A binder for this site on a bacterial DUF192 domain-containing protein has to cover exposed aromatic and aliphatic side chains, most of them on loops, while accommodating the arginines, histidine and polar backbone groups that lie among them. The binder here is a helical minibinder of 63 residues. All structures and all effects of sequence changes are inferred by computation, and none is measured.

Target sequence: MVGTSGDYLVAFNRSRQREIAAKVLKAEDYQSRSQGLLGKGAMDPQEGLWIIPCPMIHTFFMKFAIDVLFLNRDLKVVRVMENLRPWRLSPWVFKAHSVLELAAGTVGGLTCVGDQIEIR

Starting binder sequence: NREEKEKIVKEAIEILKKYSGEGVEYILEKTKNLDQRIKVVSMIIKDHPEKFPELYERLKKEQ

The two are predicted to dock like this:
């Protein structure tokens, strides 16, 4: 996507025709992941962190809860975790290739396993 | 080297205890074997090099 400030991506749920988050950053290394979330006291509702490759996440040292979507290689949701608290581990989701971390409450029961996600 | 990775993990757990005893108990409960524990703790170290400066460098050498 060209023209977005700070090279943000948009996450959109194609199955539900609903925007999930408009300020998504892609993280391919530990530095990008840490800088994206750990320096903040909260995550804004439009923020997201798309971590790839990633079959598992943790919330160690975090100060706030998050919602998590586990996505396969086609960006289809294979697992949903809402309100994952600090100092926790997700399960190892063997079907997942990437993870989209979102502000707690963003999923809100509206994005489900099997939904097709677009991140552009 | 698996033996070195096990030493790194043990040292990381001692550091983590300084921040959250509950977090350490969670790791020990959720990781039932050494290979799984190495993977989880290594991920934590790589995500927080400032918390584990010596262990991060040792872990990179095992890569």

At the outset, binder residues Leu16, Tyr19, His48, Lys51 and Phe52 surround target Phe61. The binder's second helix meets target Phe60, Arg88 and Leu89, and its third reaches Arg33, Ser34, Met56 and His58. Each candidate carries a change to the binder and is compared with the parent, the best design up to that point.

In this model, Tyr19→Glu appears to leave the binder about as good at binding the target as before. Tyrosine on the first helix lies against target Phe61 and Trp87, and glutamate touches both as well, suggesting that this contact does not require a ring. The parent is retained.

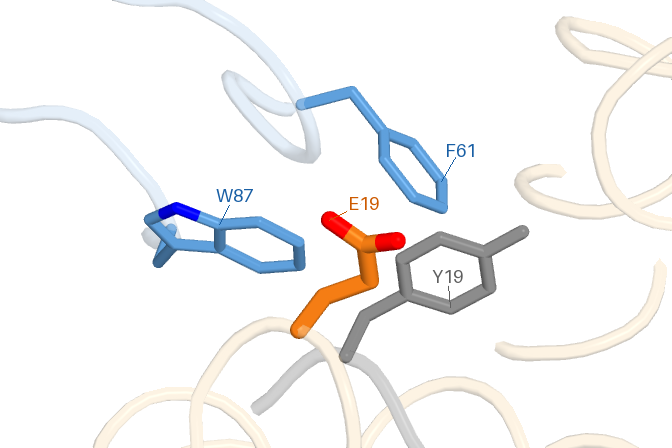
Tyr19→Glu beside target Phe61 and Trp87, with the old side chain in gray, the new one in orange and target residues in blue. The close-ups each come from a single predicted structure, whose polar contacts are dashed; some don't hold up in repeat predictions, and the text doesn't count them.

With Lys51→Phe, predicted binding suffers greatly. The lysine, in the loop after the third helix, rests against target Phe61. Phenylalanine might seem a natural partner for that ring, but the candidate cannot be placed reliably on the target, so the cause is uncertain. Lys51 stays.

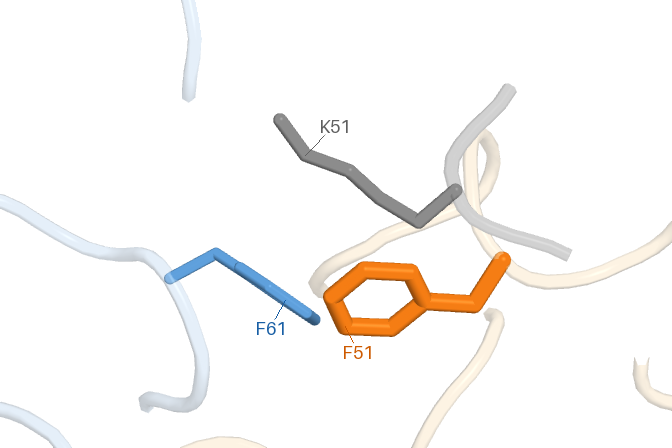
Lys51→Phe, laid onto the parent's pose, near target Phe61.

The binder with Leu16→Phe should bind the target more avidly than the parent. Leucine on the first helix reaches only target Phe61, whereas phenylalanine touches Phe60, Phe61 and Trp87, and binder Ile27 gains a contact with target Leu89. The larger nonpolar ring probably fills this aromatic patch more completely. This candidate becomes the parent.

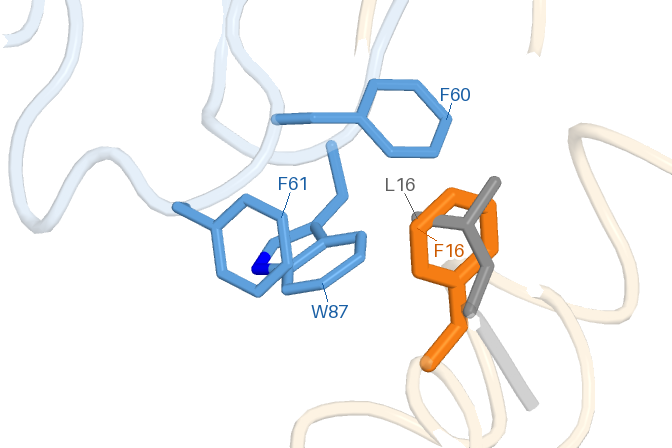
Leu16→Phe with target Phe60, Phe61 and Trp87.

Carrying Lys51→Asn, the modelled complex appears far less stable than the parent's. Asparagine still touches target Phe61, so the contacts do not account for the loss. It does lack lysine's length and positive charge, both of which can suit an aromatic neighbor.

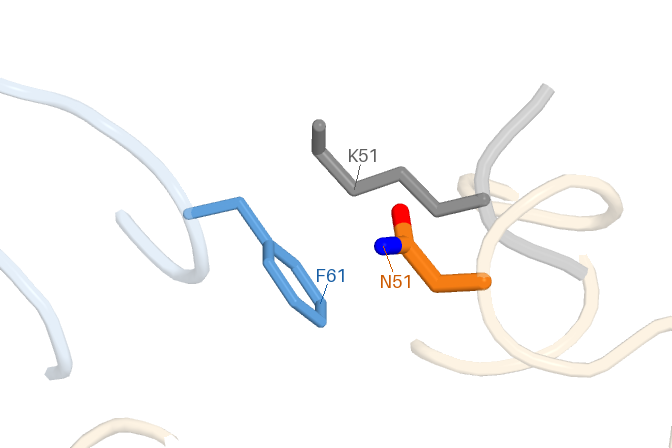
Lys51→Asn beside target Phe61.

The sequence containing Asp47→Thr is predicted to bind much more loosely. In this parent, the aspartate on the third helix lies against target His58 and hydrogen-bonds to it. Threonine is polar but uncharged and branched close to the backbone, and may be a poor stand-in for the carboxylate. No dependable binding geometry emerges.

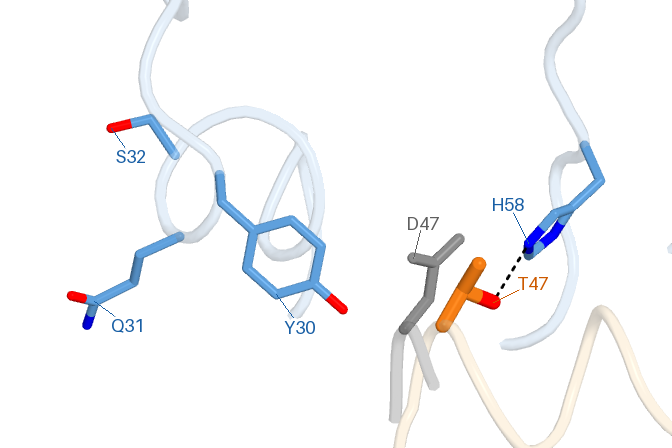
Asp47→Thr with target Tyr30, Gln31, Ser32 and His58.

Asp47→Phe appears, in the model, to make the binder far worse at binding. A bulky ring cannot reproduce the hydrogen bond to target His58, which may be the reason, although the position of this candidate on the target is also uncertain. Asp47 is kept.

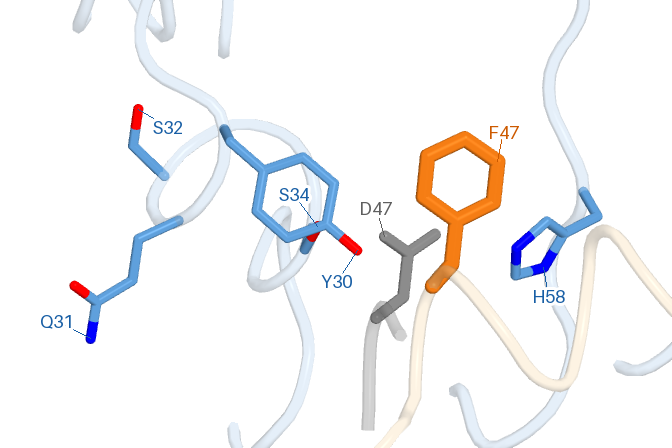
Asp47→Phe among target Tyr30, Gln31, Ser32, Ser34 and His58.

As for Ser20→Trp, computed binding deteriorates sharply. The small serine sits in the loop between the first two helices, against target Trp87. With tryptophan there, the complex has no well-defined arrangement. An indole may be too large for the space or may distort the turn.

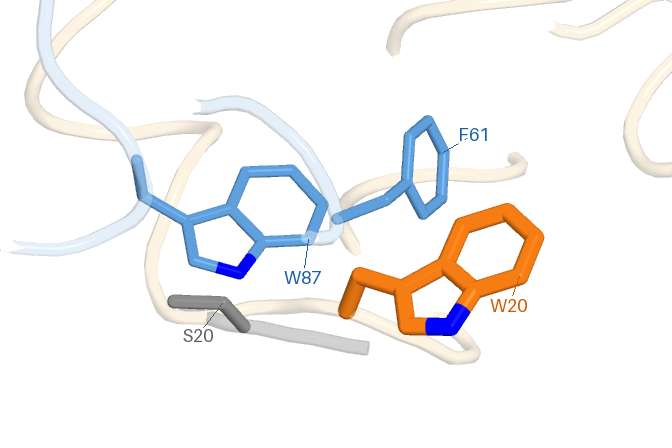
Ser20→Trp, superimposed on the parent's pose, near target Phe61 and Trp87.

A binder with Lys51→Met is expected to bind far less avidly than the parent. Methionine is long and flexible like lysine and keeps the contact with target Phe61. Since aromatic, polar and aliphatic neutral replacements all fare badly, the positive charge may be what matters, though the contacts reveal no acidic partner on the target.

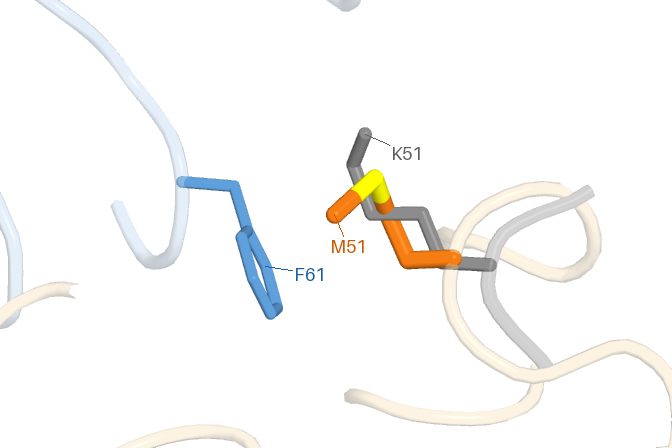
Lys51→Met beside target Phe61.

With Tyr26→Glu, the predicted complex appears more stable than the parent's. Tyrosine on the second helix lies against target Arg88 and Leu89 and hydrogen-bonds to the Leu89 backbone. Glutamate preserves all of this and also touches Phe60. Elsewhere, binder Gln36 meets target Trp92 and binder Asp47 recovers a salt bridge to Arg33 seen in the starting design, while Phe16 loses contact with Trp87. A slimmer polar side chain may let the binder seat better, and its charge suits the neighborhood of Arg88. The new parent carries Leu16→Phe + Tyr26→Glu.

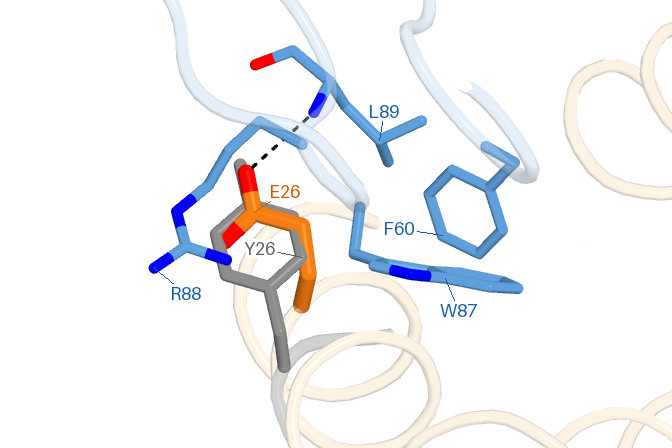
Tyr26→Glu with target Phe60, Trp87, Arg88 and Leu89.

The sequence with Asp47→Arg binds more loosely in the prediction. In this parent, aspartate touches target Tyr30 and His58, pairs with Arg33, hydrogen-bonds to His58 and makes a backbone hydrogen bond with Ser34. Arginine gives up Arg33 and Ser34, instead reaching Leu38, hydrogen-bonding to the His58 backbone and forming a salt bridge with target Glu101. Binder Ile44 gains target Phe61, but Met43 loses His58 and Lys46 loses Tyr30. The new polar bonds seem to compensate only in part.

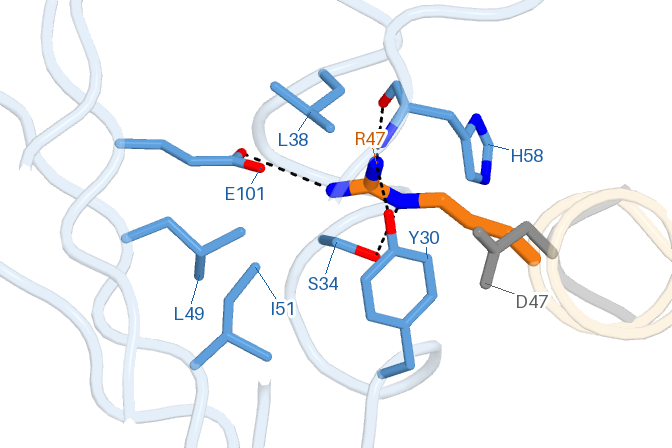
Asp47→Arg with target Tyr30, Ser34, Leu38, His58 and Glu101.

In the model, Asp47→Leu leaves the binder much worse at binding. Leucine resembles aspartate in shape, but its side chain can neither pair with target Arg33 nor hydrogen-bond to His58. The candidate has no credible placement, consistent with a need for aspartate's chemistry as well as its size.

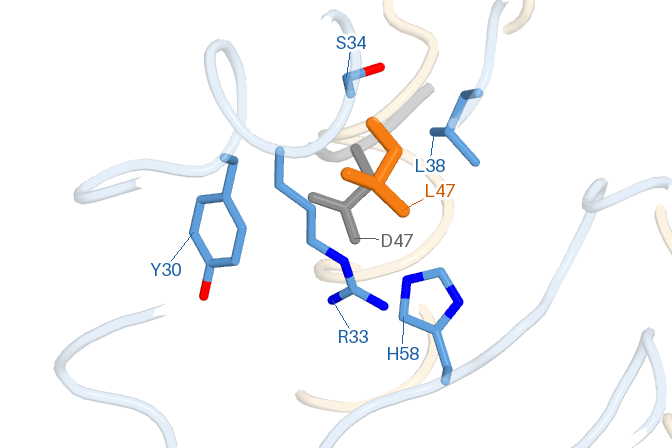
Asp47→Leu, laid onto the parent's pose, near target Tyr30, Arg33, Ser34, Leu38 and His58.

On exchanging His48→Leu, predicted binding suffers. The histidine, just past the third helix, touches target Leu38 and Phe61 and hydrogen-bonds to the Phe60 backbone. Leucine keeps the packing but cannot make that bond, which probably helps position the binder. Binder Gln36 and Lys39 also lose contact with target Trp92.

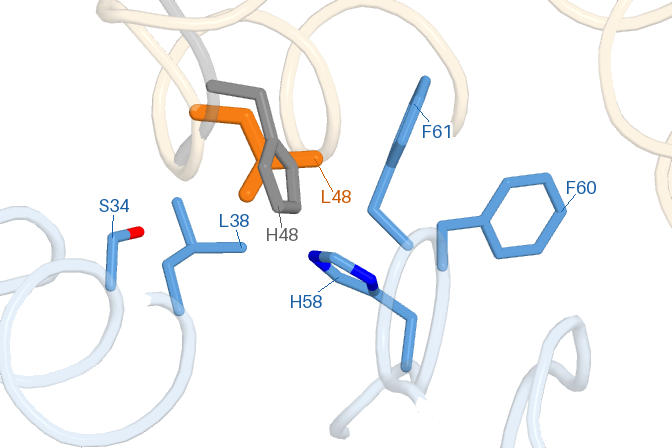
His48→Leu with target Ser34, Leu38, His58, Phe60 and Phe61.

The binder with Tyr19→Glu, now made on the updated parent, should bind about as avidly as that parent. Either side chain again touches target Phe61 and Trp87, so the tolerance holds in both backgrounds. Tyr19 remains.

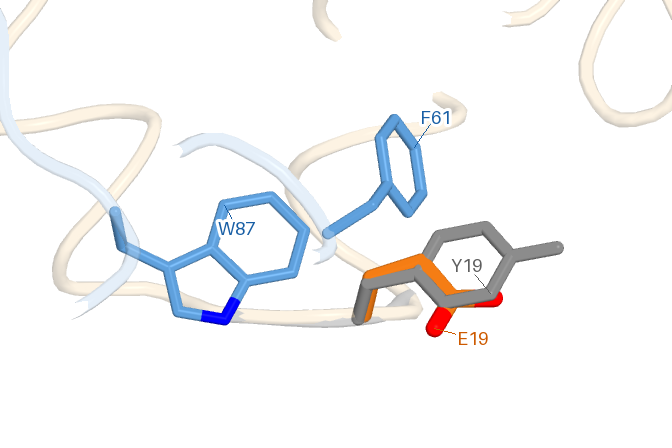
Tyr19→Glu beside target Phe61 and Trp87.

Carrying His48→Met, the computed complex appears less stable than the parent's. Like leucine, methionine maintains the contacts with target Leu38 and Phe61 and drops the hydrogen bond to Phe60, and binder Gln36 again leaves target Trp92. Nonpolar packing alone seems insufficient here.

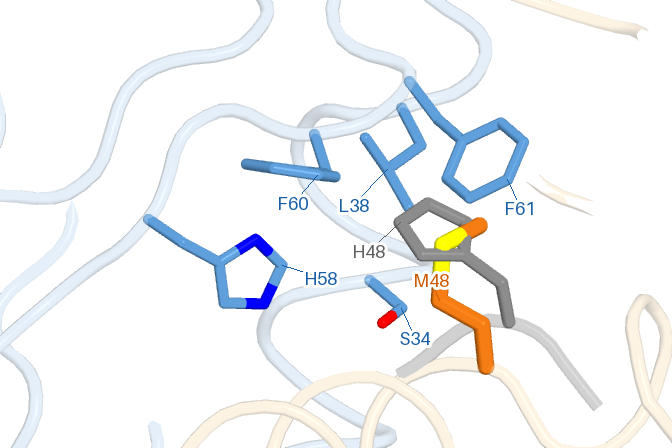
His48→Met with target Ser34, Leu38, His58, Phe60 and Phe61.

The sequence containing Glu26→Pro is predicted to bind far more loosely. Proline touches only target Leu89, forfeiting Phe60, Arg88 and the hydrogen bond to the Leu89 backbone. It may also disturb the binder's second helix.

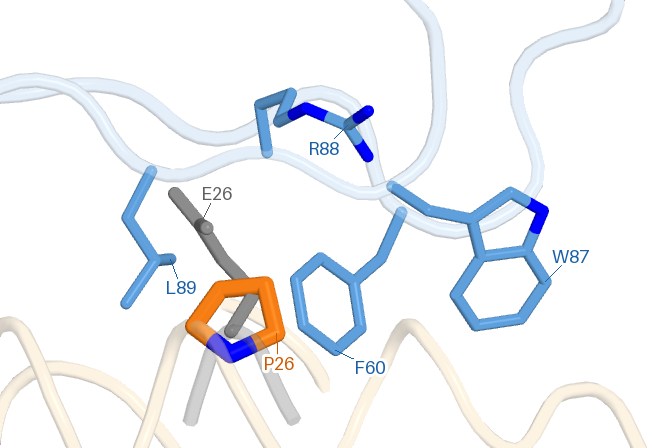
Glu26→Pro with target Phe60, Trp87, Arg88 and Leu89.

In this model, Glu26→Phe appears to leave the binder far worse at binding. The ring touches only target Arg88, losing Phe60 and Leu89. Tyrosine and glutamate both hydrogen-bond to the Leu89 backbone, while proline and phenylalanine do not, which suggests that this bond is central to the position. Glu26 is retained.

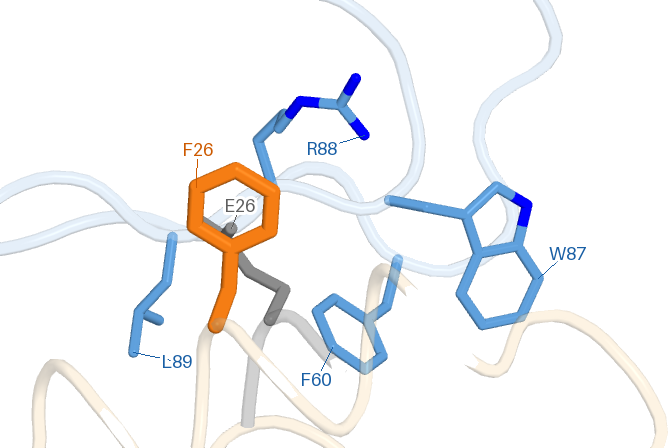
Glu26→Phe with target Phe60, Trp87, Arg88 and Leu89.

In the case of Phe16→Tyr, predicted binding falls off steeply. Phenylalanine lies against target Phe60 and Phe61, but tyrosine keeps no consistent contact with the target. Its added hydroxyl may be hard to fit or costly to bury in a space that accepts the wholly nonpolar leucine and phenylalanine.

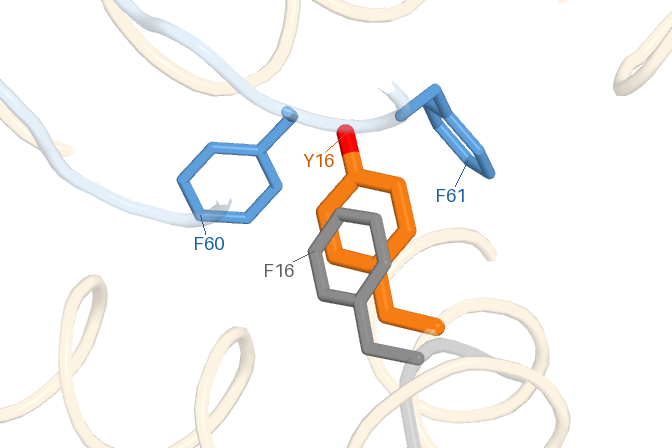
Phe16→Tyr near target Phe60 and Phe61.

The binder with Glu22→Gln is expected to bind about as avidly as the parent. On the second helix, a salt bridge to target Arg88 gives way to simple contact with the same residue. The ion pair apparently adds little, as is common where water competes for charges. The parent stands.

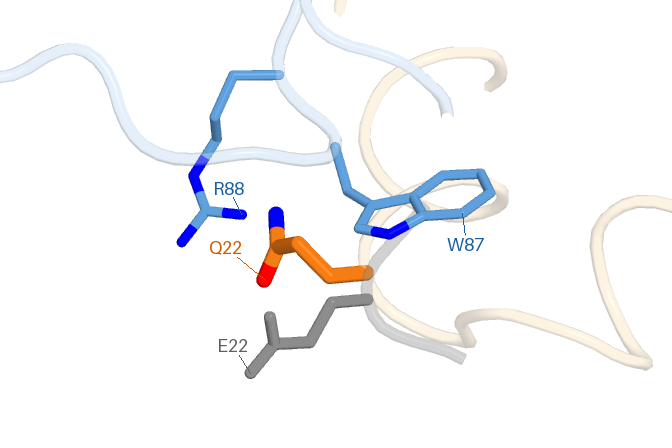
Glu22→Gln with target Trp87 and Arg88.

With Asp47→Phe on the present parent, the modelled complex appears far less stable. This time the ring does settle against target Tyr30, Arg33, Ser34 and His58, but the salt bridge and both hydrogen bonds are gone, and binder Gln36 loses target Trp92. Touching the same neighbors does not seem to replace bonding with them.

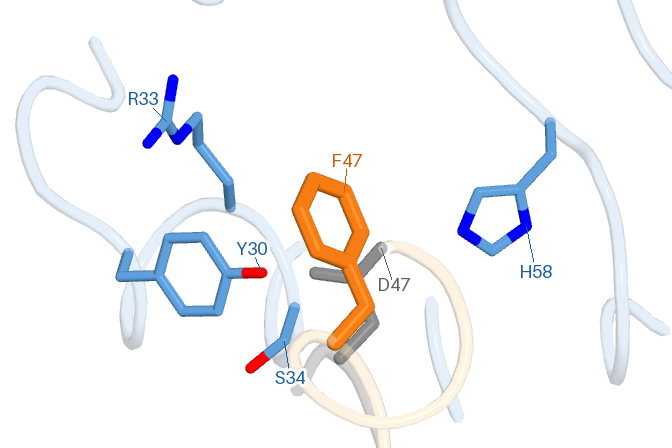
Asp47→Phe with target Tyr30, Arg33, Ser34 and His58.

The best design overall carries Leu16→Phe + Tyr26→Glu. It is predicted to bind far better than the starting binder, and its interface is modelled with confidence.

Final binder sequence: NREEKEKIVKEAIEIFKKYSGEGVEEILEKTKNLDQRIKVVSMIIKDHPEKFPELYERLKKEQ

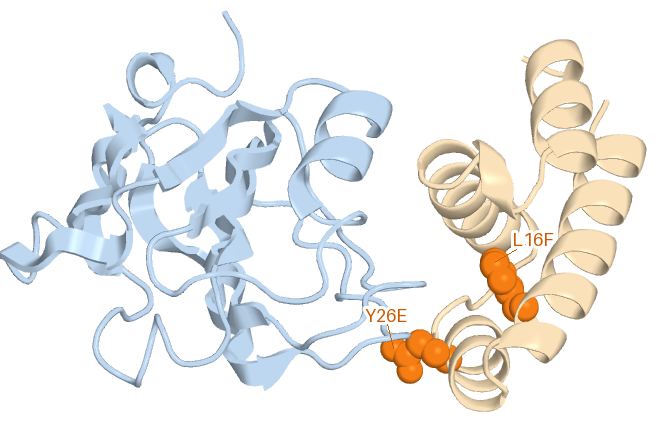
The whole final complex, with the target in pale blue, the binder in pale orange and the side chains that differ from the start as orange spheres.

For this target, the predictions favor nonpolar packing on Phe60 and Phe61 combined with well-placed polar bonds. At binder position 16 they prefer phenylalanine to leucine and strongly disfavor tyrosine. Position 26 needs a side chain that can hydrogen-bond to the target's Leu89 backbone, with glutamate ahead of tyrosine and both proline and phenylalanine to be avoided. Position 47 calls for aspartate facing target Arg33 and His58: every neutral replacement tried costs heavily, and arginine costs less but still falls short. Histidine at 48, bonded to the target's Phe60 backbone, is preferred to leucine or methionine. Lysine is best kept at 51, for reasons the contacts leave open, and serine at 20 is much preferred to tryptophan.

Positions 19 and 22 are more forgiving, accepting glutamate and glutamine respectively. Binder Ile27, Val40, Met43, Ile44 and Phe52 supply further nonpolar contacts, but their preferences are untested. Above all, the predictions argue against trading a hydrogen-bonding or charged side chain for a hydrophobic one merely because the neighboring target surface is aromatic.